Scientist: The target is a Mycobacteriales protein containing an Activator of Hsp90 ATPase homologue 1/2-like C-terminal domain: MTTDYDRIEREITIDAPAQRVWDLVSEPGWYINDERITEHRIERDGDVAIVTDPTHGKFALRTVTLDEPRYAAFRWHIDADDLNSSSTLVEFWITPAPSGVVLRVVESGFASLDEPEANRRSRFDDHSGGWPLELGLAQKYLVGAAADA

The starting design is a 90-residue minibinder: SLAENARIYSNAVSNFEEVLGEIDEKVGGYALKRTRAYLEHLRRMAREAGPDDPAARETLARVDELLRRLDAAEERFYALHPDYRRRHPR

Folding the sequences together gives this model.
């Protein structure tokens, strides 16, 4: 059975108020990290954000929807230097849980990216591994941040 | 879960092995770096689950195998992109 490599969905429960989770995930490129949540250089022009990280490089993100505090959506372009390049759609949902919230991410459109199939498969696999890691970092950050204050 | 992450990263290594001759230098170099980081993260999660967890023991063995395969794939990648290693030393 052939897998089309198009859609990733992951979620995590975070024992924090929805607004605290929103303040993190509404920032374009919050998930570009190594070992911990870090602040990024962001240059904004309208709905476009160019996010630069010393380790990971430059990323172009376009805000599609901000429905505070429950839903945010961004286009993640494959070429940070070409805002007409193809993109995946990254969506974050913040929904109530018995203790805190569920933060869910969906990234889709990998199979439709305008680049060779080897590149599309590589991006899908990279992001498939990355989302669980980044959601875990968000959880540690949001719960631990109150303790560090 | 450990098992789900192990499947994802096993697929990532296998897929890289299949496409490394076609993937461009920049995307391939980044994929190697990130896949190694993800495997090391999975190892940490398995160690934190403890030695009595059968899934953790299976995962640790799987990670060791996947890292050996990734090392071999990396050597093949460097053979295809000899200038890449010089520009990105460890």
């Amino acid at each position: 059975m052939t897998t089309d490599y198009d859609r990733i969905e992951r979620e995590i429960t975070i024992d924090a108020p929805a607004q605290r989770v929103w303040d993190l995930v509404s920032e374009p490129g919050w998930y570009i990290n190594d070992e911990r949540i870090t602040e990024h250089r962001i240059e904004r022009d309208g709905d476009v954000a160019i996010v630069t990280d010393p380790t990971h490089g430059k990323f172009a993100l376009r805000t599609v929807t901000l429905d505070e505090p429950r839903y945010a959506a961004f286009r993640w372009h494959i070429d940070a230097d070409d805002l007409n390049s193809s993109s995946t759609l990254v969506e974050f949902w913040i929904t109530p849980a018995p203790s805190g919230v569920v933060l869910r991410v969906v990234e889709s459109g990998f199979a439709s990216l305008d680049e060779p199939e080897a590149n599309r498969r590589s991006r899908f696999d990279d992001h498939s591994g990355g989302w669980p890691l980044e959601l875990g970092l968000a959880q540690k950050y949001l719960v631990g941040a109150a303790a560090d204050a | 879960s450990l098992a789900e992450n192990a499947r994802i990263y096993s697929n990532a290594v296998s897929n890289f092995e299949e496409v490394l001759g076609e993937i461009d230098e920049k995307v391939g170099g980044y994929a190697l770096k990130r896949t190694r980081a993800y495997l090391e993260h999975l190892r940490r999660m398995a160690r934190e689950a403890g030695p009595d967890d059968p899934a953790a023991r299976e995962t640790l063995a799987r990670v060791d195998e996947l890292l050996r395969r990734l090392d071999a794939a990396e050597e093949r990648f460097y053979a295809l992109h000899p200038d890449y290693r010089r520009r990105h030393p460890r």

How does it sit?

Colleague: Every structure and outcome here is a computed prediction, untested by experiment. The binder's first helix lies along the target helix running from Ala118 to Gly129, and the following loop meets target Ala118 and Asn119. Its second helix reaches target Asp34, His56, Asp126 and Leu133.

Scientist: Binder Tyr38 hydrogen-bonds to target Asp126 and lies against Gly129, Gly130 and Leu133. What does Y38V do?

Colleague: It is predicted to be neutral, so the starting design remains the incumbent. Valine keeps only target Leu133. New contacts elsewhere may compensate, including a salt bridge from binder Arg34 that switches from target Asp34 to Asp126.

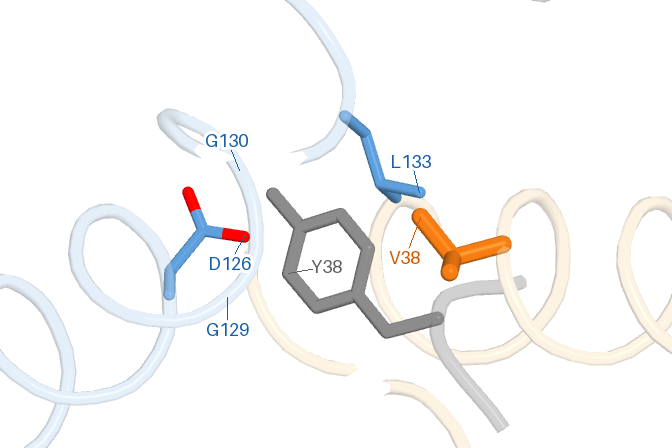
Y38V, with the old side chain gray, the new one orange, and target Asp126, Gly129, Gly130 and Leu133 blue. These views use one predicted model apiece and draw its polar contacts as dashes; the text follows the consensus of the predictions, so the two can differ.

Scientist: And N5L+R62A? Binder Asn5 grazes target Pro132, while binder Arg62, in the third helix, has no lasting target contact.

Colleague: The modelled interface improves, and this mutant becomes the incumbent. Leu5 rests on target Pro132, while Ala62 makes no steady contact. Hydrophobic packing against the proline ring is the likely gain, though neither edit is tested alone.

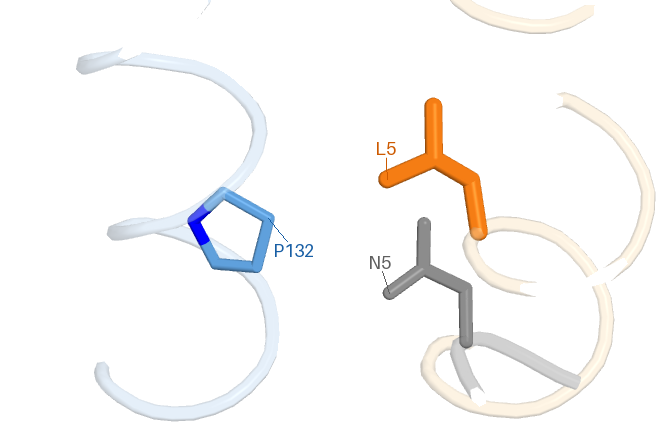
N5L beside target Pro132.

Scientist: In the binder's second helix, Ala31 just brushes target Ser122. How does A31S fare?

Colleague: The modelled interface holds level, and the edit is set aside. Serine hydrogen-bonds to target Asp126, perhaps only repaying the cost of taking its hydroxyl out of water.

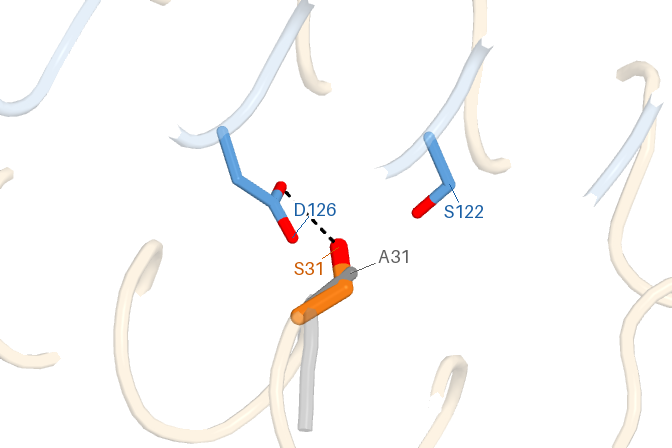
A31S with target Ser122 and Asp126.

Scientist: What about V27H+K33S? Binder Val27 touches target Asn119 and Arg123, and binder Lys33 hydrogen-bonds to the backbone of target Thr55.

Colleague: The pair is predicted to be deleterious and is dropped. His27 hydrogen-bonds to target Arg123, but the Thr55 bond disappears and binder Tyr30 stops packing against target His56. Those losses may outweigh the gain.

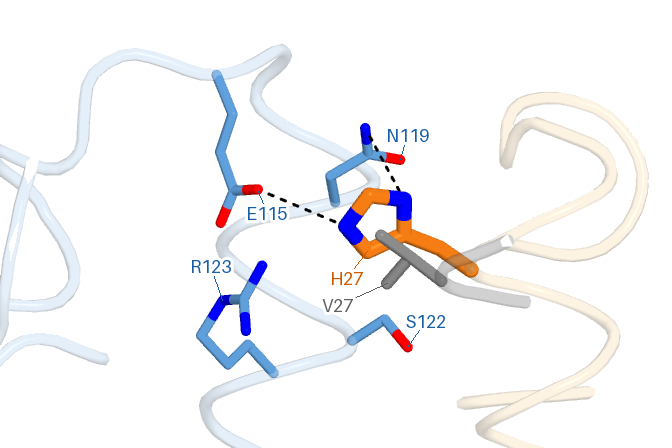
V27H near target Asn119 and Arg123.

Scientist: Further along that helix, binder His41 lies against target Glu35 and Leu133. What happens with H41N?

Colleague: The prediction is neutral, so histidine stays. The shorter asparagine hardly reaches target Leu133, suggesting that the ring's contacts contribute little.

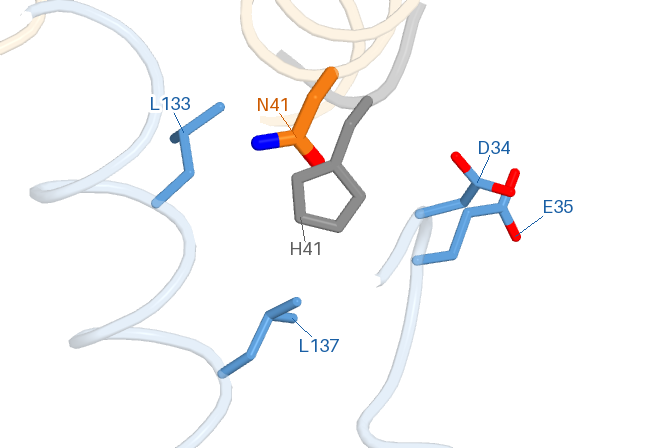
H41N with target Glu35 and Leu133.

Scientist: And H41Q, replacing that same histidine?

Colleague: This edit is predicted to be beneficial and joins the incumbent. Glutamine packs against target Leu133, and binder Ile8 and Ala12 gain contact with target Ser128 and Asp125, although contacts with target Glu35, Thr55 and His56 are lost. Longer than asparagine and more flexible than histidine, it may let the first helix settle closer.

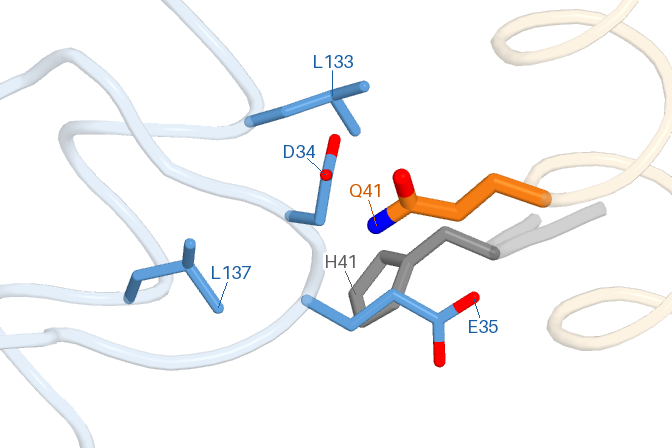
H41Q with target Glu35 and Leu133.

Scientist: Binder Asn15, in the first helix, hydrogen-bonds to target Asp125. What does N15K give?

Colleague: The modelled interface deteriorates sharply, so asparagine stays. Lysine touches target Asp125 without the hydrogen bond, and binder Ile8 and Ala12 lose their packing. Despite its complementary charge, lysine may be too long for this spot.

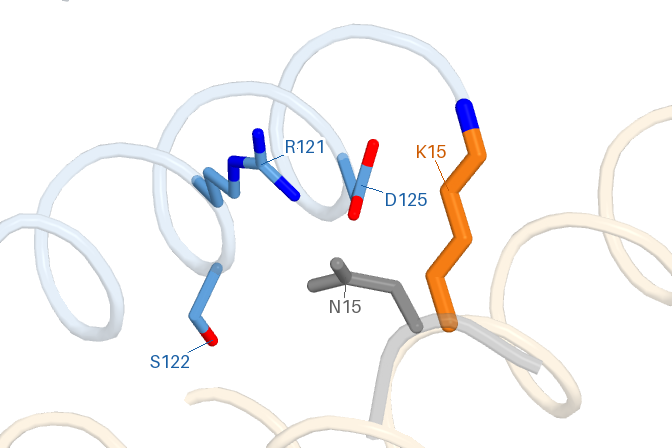
N15K among target Arg121, Ser122 and Asp125.

Scientist: Binder Tyr9 lies on target Gly129 and hydrogen-bonds to its backbone. How about Y9L?

Colleague: It is predicted to be strongly deleterious and is discarded. Leucine only skims target Gly129 and Leu133, and binder Arg34 and Tyr38 lose polar contacts with target Asp126. Glycine leaves the backbone exposed, which probably suits tyrosine's flat ring and hydroxyl.

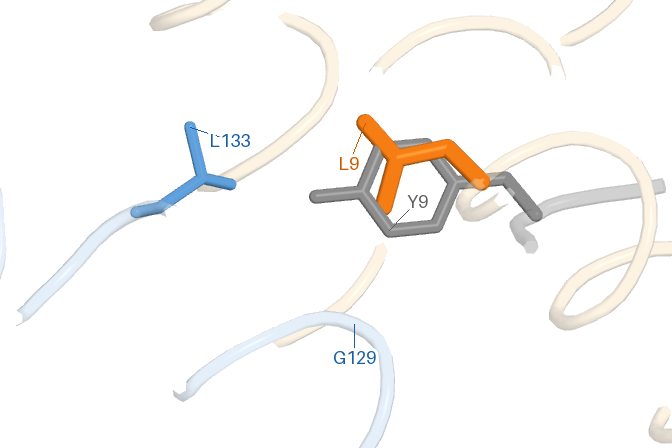
Y9L beside target Gly129 and Leu133.

Scientist: Returning to binder Asn15 and its bond to target Asp125, what does N15S do?

Colleague: The modelled interface fares about the same, and the incumbent stands. Serine hydrogen-bonds to target Asp125 and Arg121. Taken with the lysine mutant, this suggests that the position needs a short hydrogen-bonding side chain.

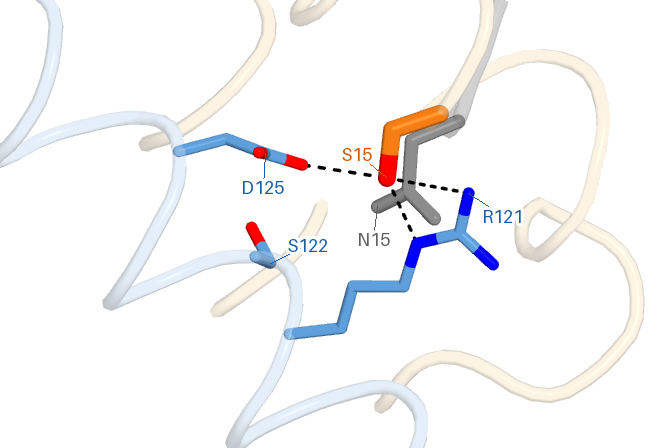
N15S among target Arg121, Ser122 and Asp125.

Scientist: I23D+P51D changes two binder loop residues: Ile23 covers target Ala118, and Pro51 has no steady target partner. What is the outcome?

Colleague: A large deterioration is predicted, and neither edit is kept. The mutant cannot be placed reliably on the target, so there are no contacts to interpret. A charge against alanine's methyl group could be costly, but so could losing the proline's rigidity.

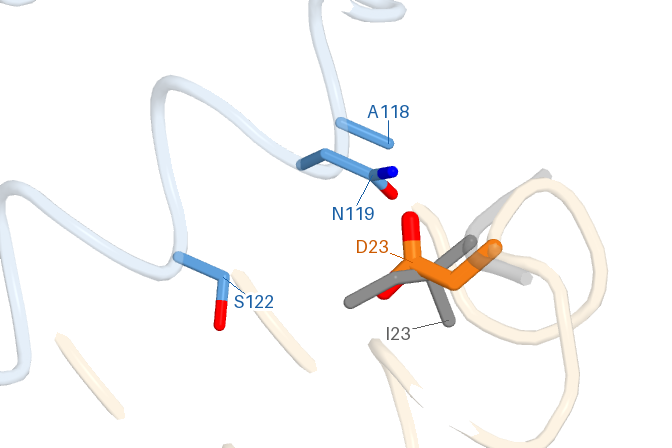
I23D, laid onto the earlier design's pose, with target Ala118, Asn119 and Ser122.

Scientist: And E22D+Y38F? Binder Glu22 grazes target Ala118, while binder Tyr38 bonds to target Asp126 and spans Gly129, Gly130 and Leu133.

Colleague: The modelled interface deteriorates, leaving the incumbent in place. Asp22 still grazes the alanine, and Phe38 retains only target Leu133. Valine shed the same contacts without penalty, so the missing hydroxyl is not a sufficient explanation, and E22D may contribute.

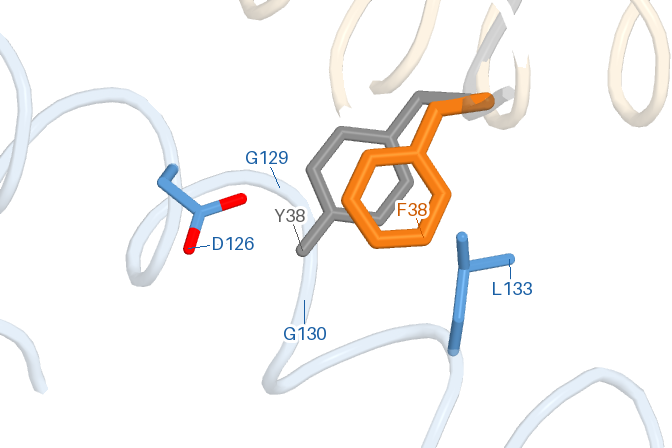
Y38F with target Asp126, Gly129, Gly130 and Leu133.

Scientist: Binder Leu5 now sits against target Pro132 and Leu133. What about L5Y?

Colleague: It is predicted to be deleterious, so leucine remains. Tyrosine touches the same residues, so the contacts offer no explanation. A compact aliphatic group may simply fit this patch better.

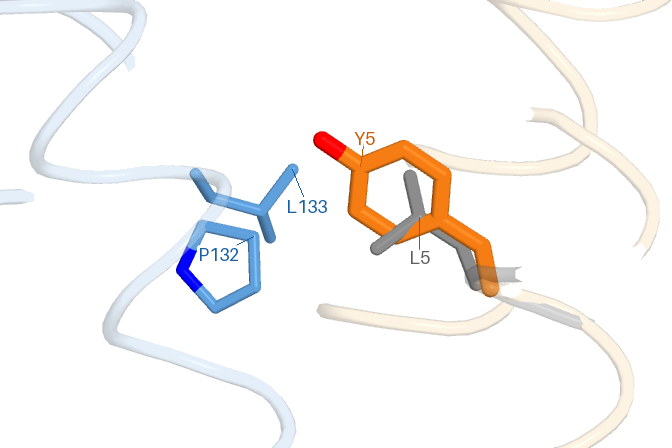
L5Y beside target Pro132 and Leu133.

Scientist: Binder Asp24 hydrogen-bonds to target Asn119. Binder Arg34 forms salt bridges with target Asp34 and Asp126 and hydrogen-bonds to His56. What does D24H+R34L do?

Colleague: The mutant is predicted to be strongly deleterious and is dropped. No trustworthy binding arrangement emerges. Removing a positive charge between acidic residues is a plausible cause, but the edits' effects cannot be separated.

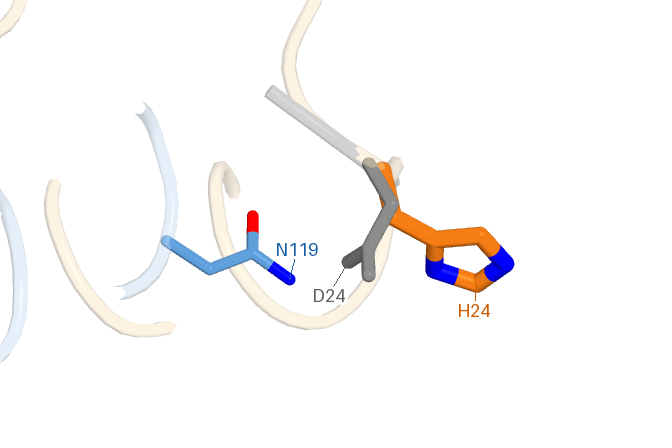
D24H, laid onto the earlier design's pose, with target Asn119.

Scientist: Binder Arg44, in the second helix, forms a salt bridge with target Glu35. How does R44Y fare?

Colleague: It comes out neutral in the prediction, and arginine stays. Tyrosine finds no lasting partner, suggesting that this salt bridge is dispensable.

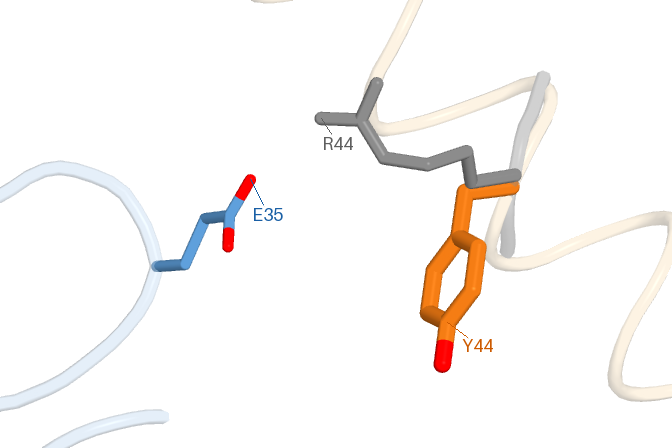
R44Y near target Glu35.

Scientist: What about D24S, at the binder aspartate that bonds to target Asn119?

Colleague: The modelled interface neither improves nor deteriorates appreciably, so aspartate is retained. Serine hydrogen-bonds to target Asn119 through both side chain and backbone. The bond probably matters more than the charge.

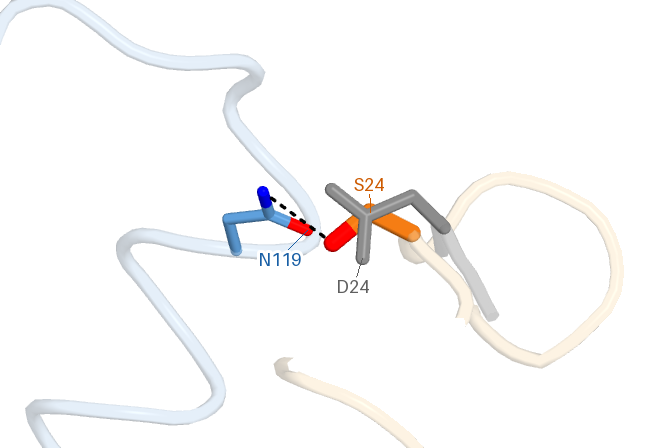
D24S beside target Asn119.

Scientist: And I23T+Y38W? Binder Ile23 rests on target Ala118, and binder Tyr38 bonds to target Asp126 while covering Gly129, Gly130 and Leu133.

Colleague: The modelled interface deteriorates greatly, and both edits are discarded. Each new residue keeps its packing partners, but Trp38 lacks the hydrogen bonds and binder Leu5 loses target Leu133. Tryptophan's bulk, threonine's polarity or both could be responsible.

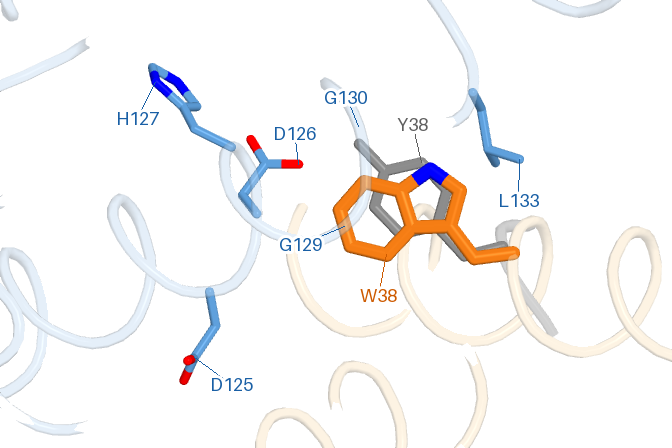
Y38W with target Asp126, Gly129, Gly130 and Leu133.

Scientist: Binder Val19, in the first helix, touches target Ala118, while binder Arg47, in the second, has no stable target contact. What does V19R+R47E give?

Colleague: The pair is predicted to be beneficial, making this mutant the incumbent. Arg19 lies against target Arg121 despite their like charges, and Glu47 has no steady partner. Binder Asp24 gains packing against target Asn119, while binder Arg34 loses target Asp126. Arginines can stack, but the contacts do not clearly explain the gain, and neither edit can take sole credit.

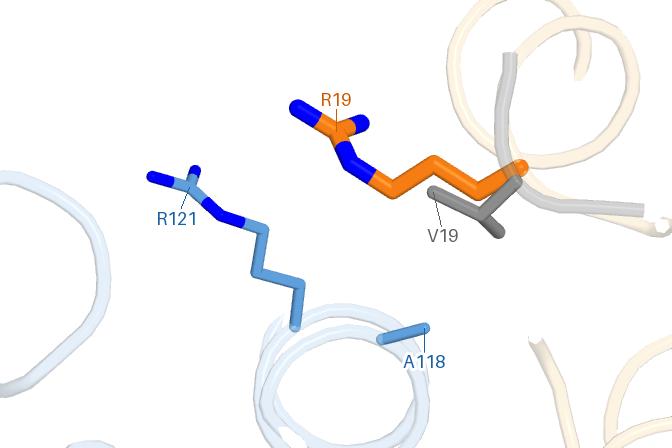
V19R with target Ala118 and Arg121.

Scientist: Which design is best overall?

Colleague: The one carrying N5L+V19R+H41Q+R47E+R62A, whose interface is confidently modelled and predicted to be far better than the starting one: SLAELARIYSNAVSNFEERLGEIDEKVGGYALKRTRAYLEQLRRMAEEAGPDDPAARETLAAVDELLRRLDAAEERFYALHPDYRRRHPR

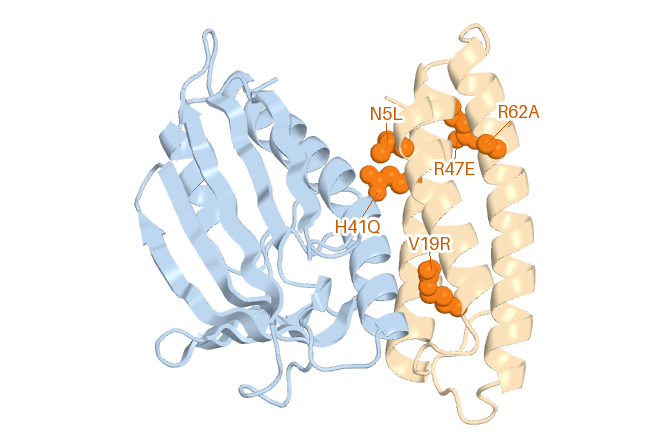
The final complex, with the target pale blue, the binder pale orange and side chains that differ from the start as orange spheres.

Scientist: What does this target want from a binder?

Colleague: On the binder's first helix, the predictions favor leucine at 5 against target Pro132, tyrosine at 9 over target Gly129, and a short hydrogen-bonding residue at 15 for target Asp125. In the loop, aspartate or serine at 24 serves target Asn119. On the second helix, they favor glutamine at 41 against target Leu133, while 38 accepts tyrosine or valine and the salt bridge from 44 appears optional.

With less certainty, because the edits come in pairs, they favor hydrophobic isoleucine at 23 on target Ala118, arginine at 34 by target Asp34 and His56, valine at 27 with lysine at 33, and arginine at 19 with glutamate at 47. They argue against tyrosine at 5, leucine at 9 and lysine at 15, and more tentatively against polar residues at 23 and phenylalanine or tryptophan at 38.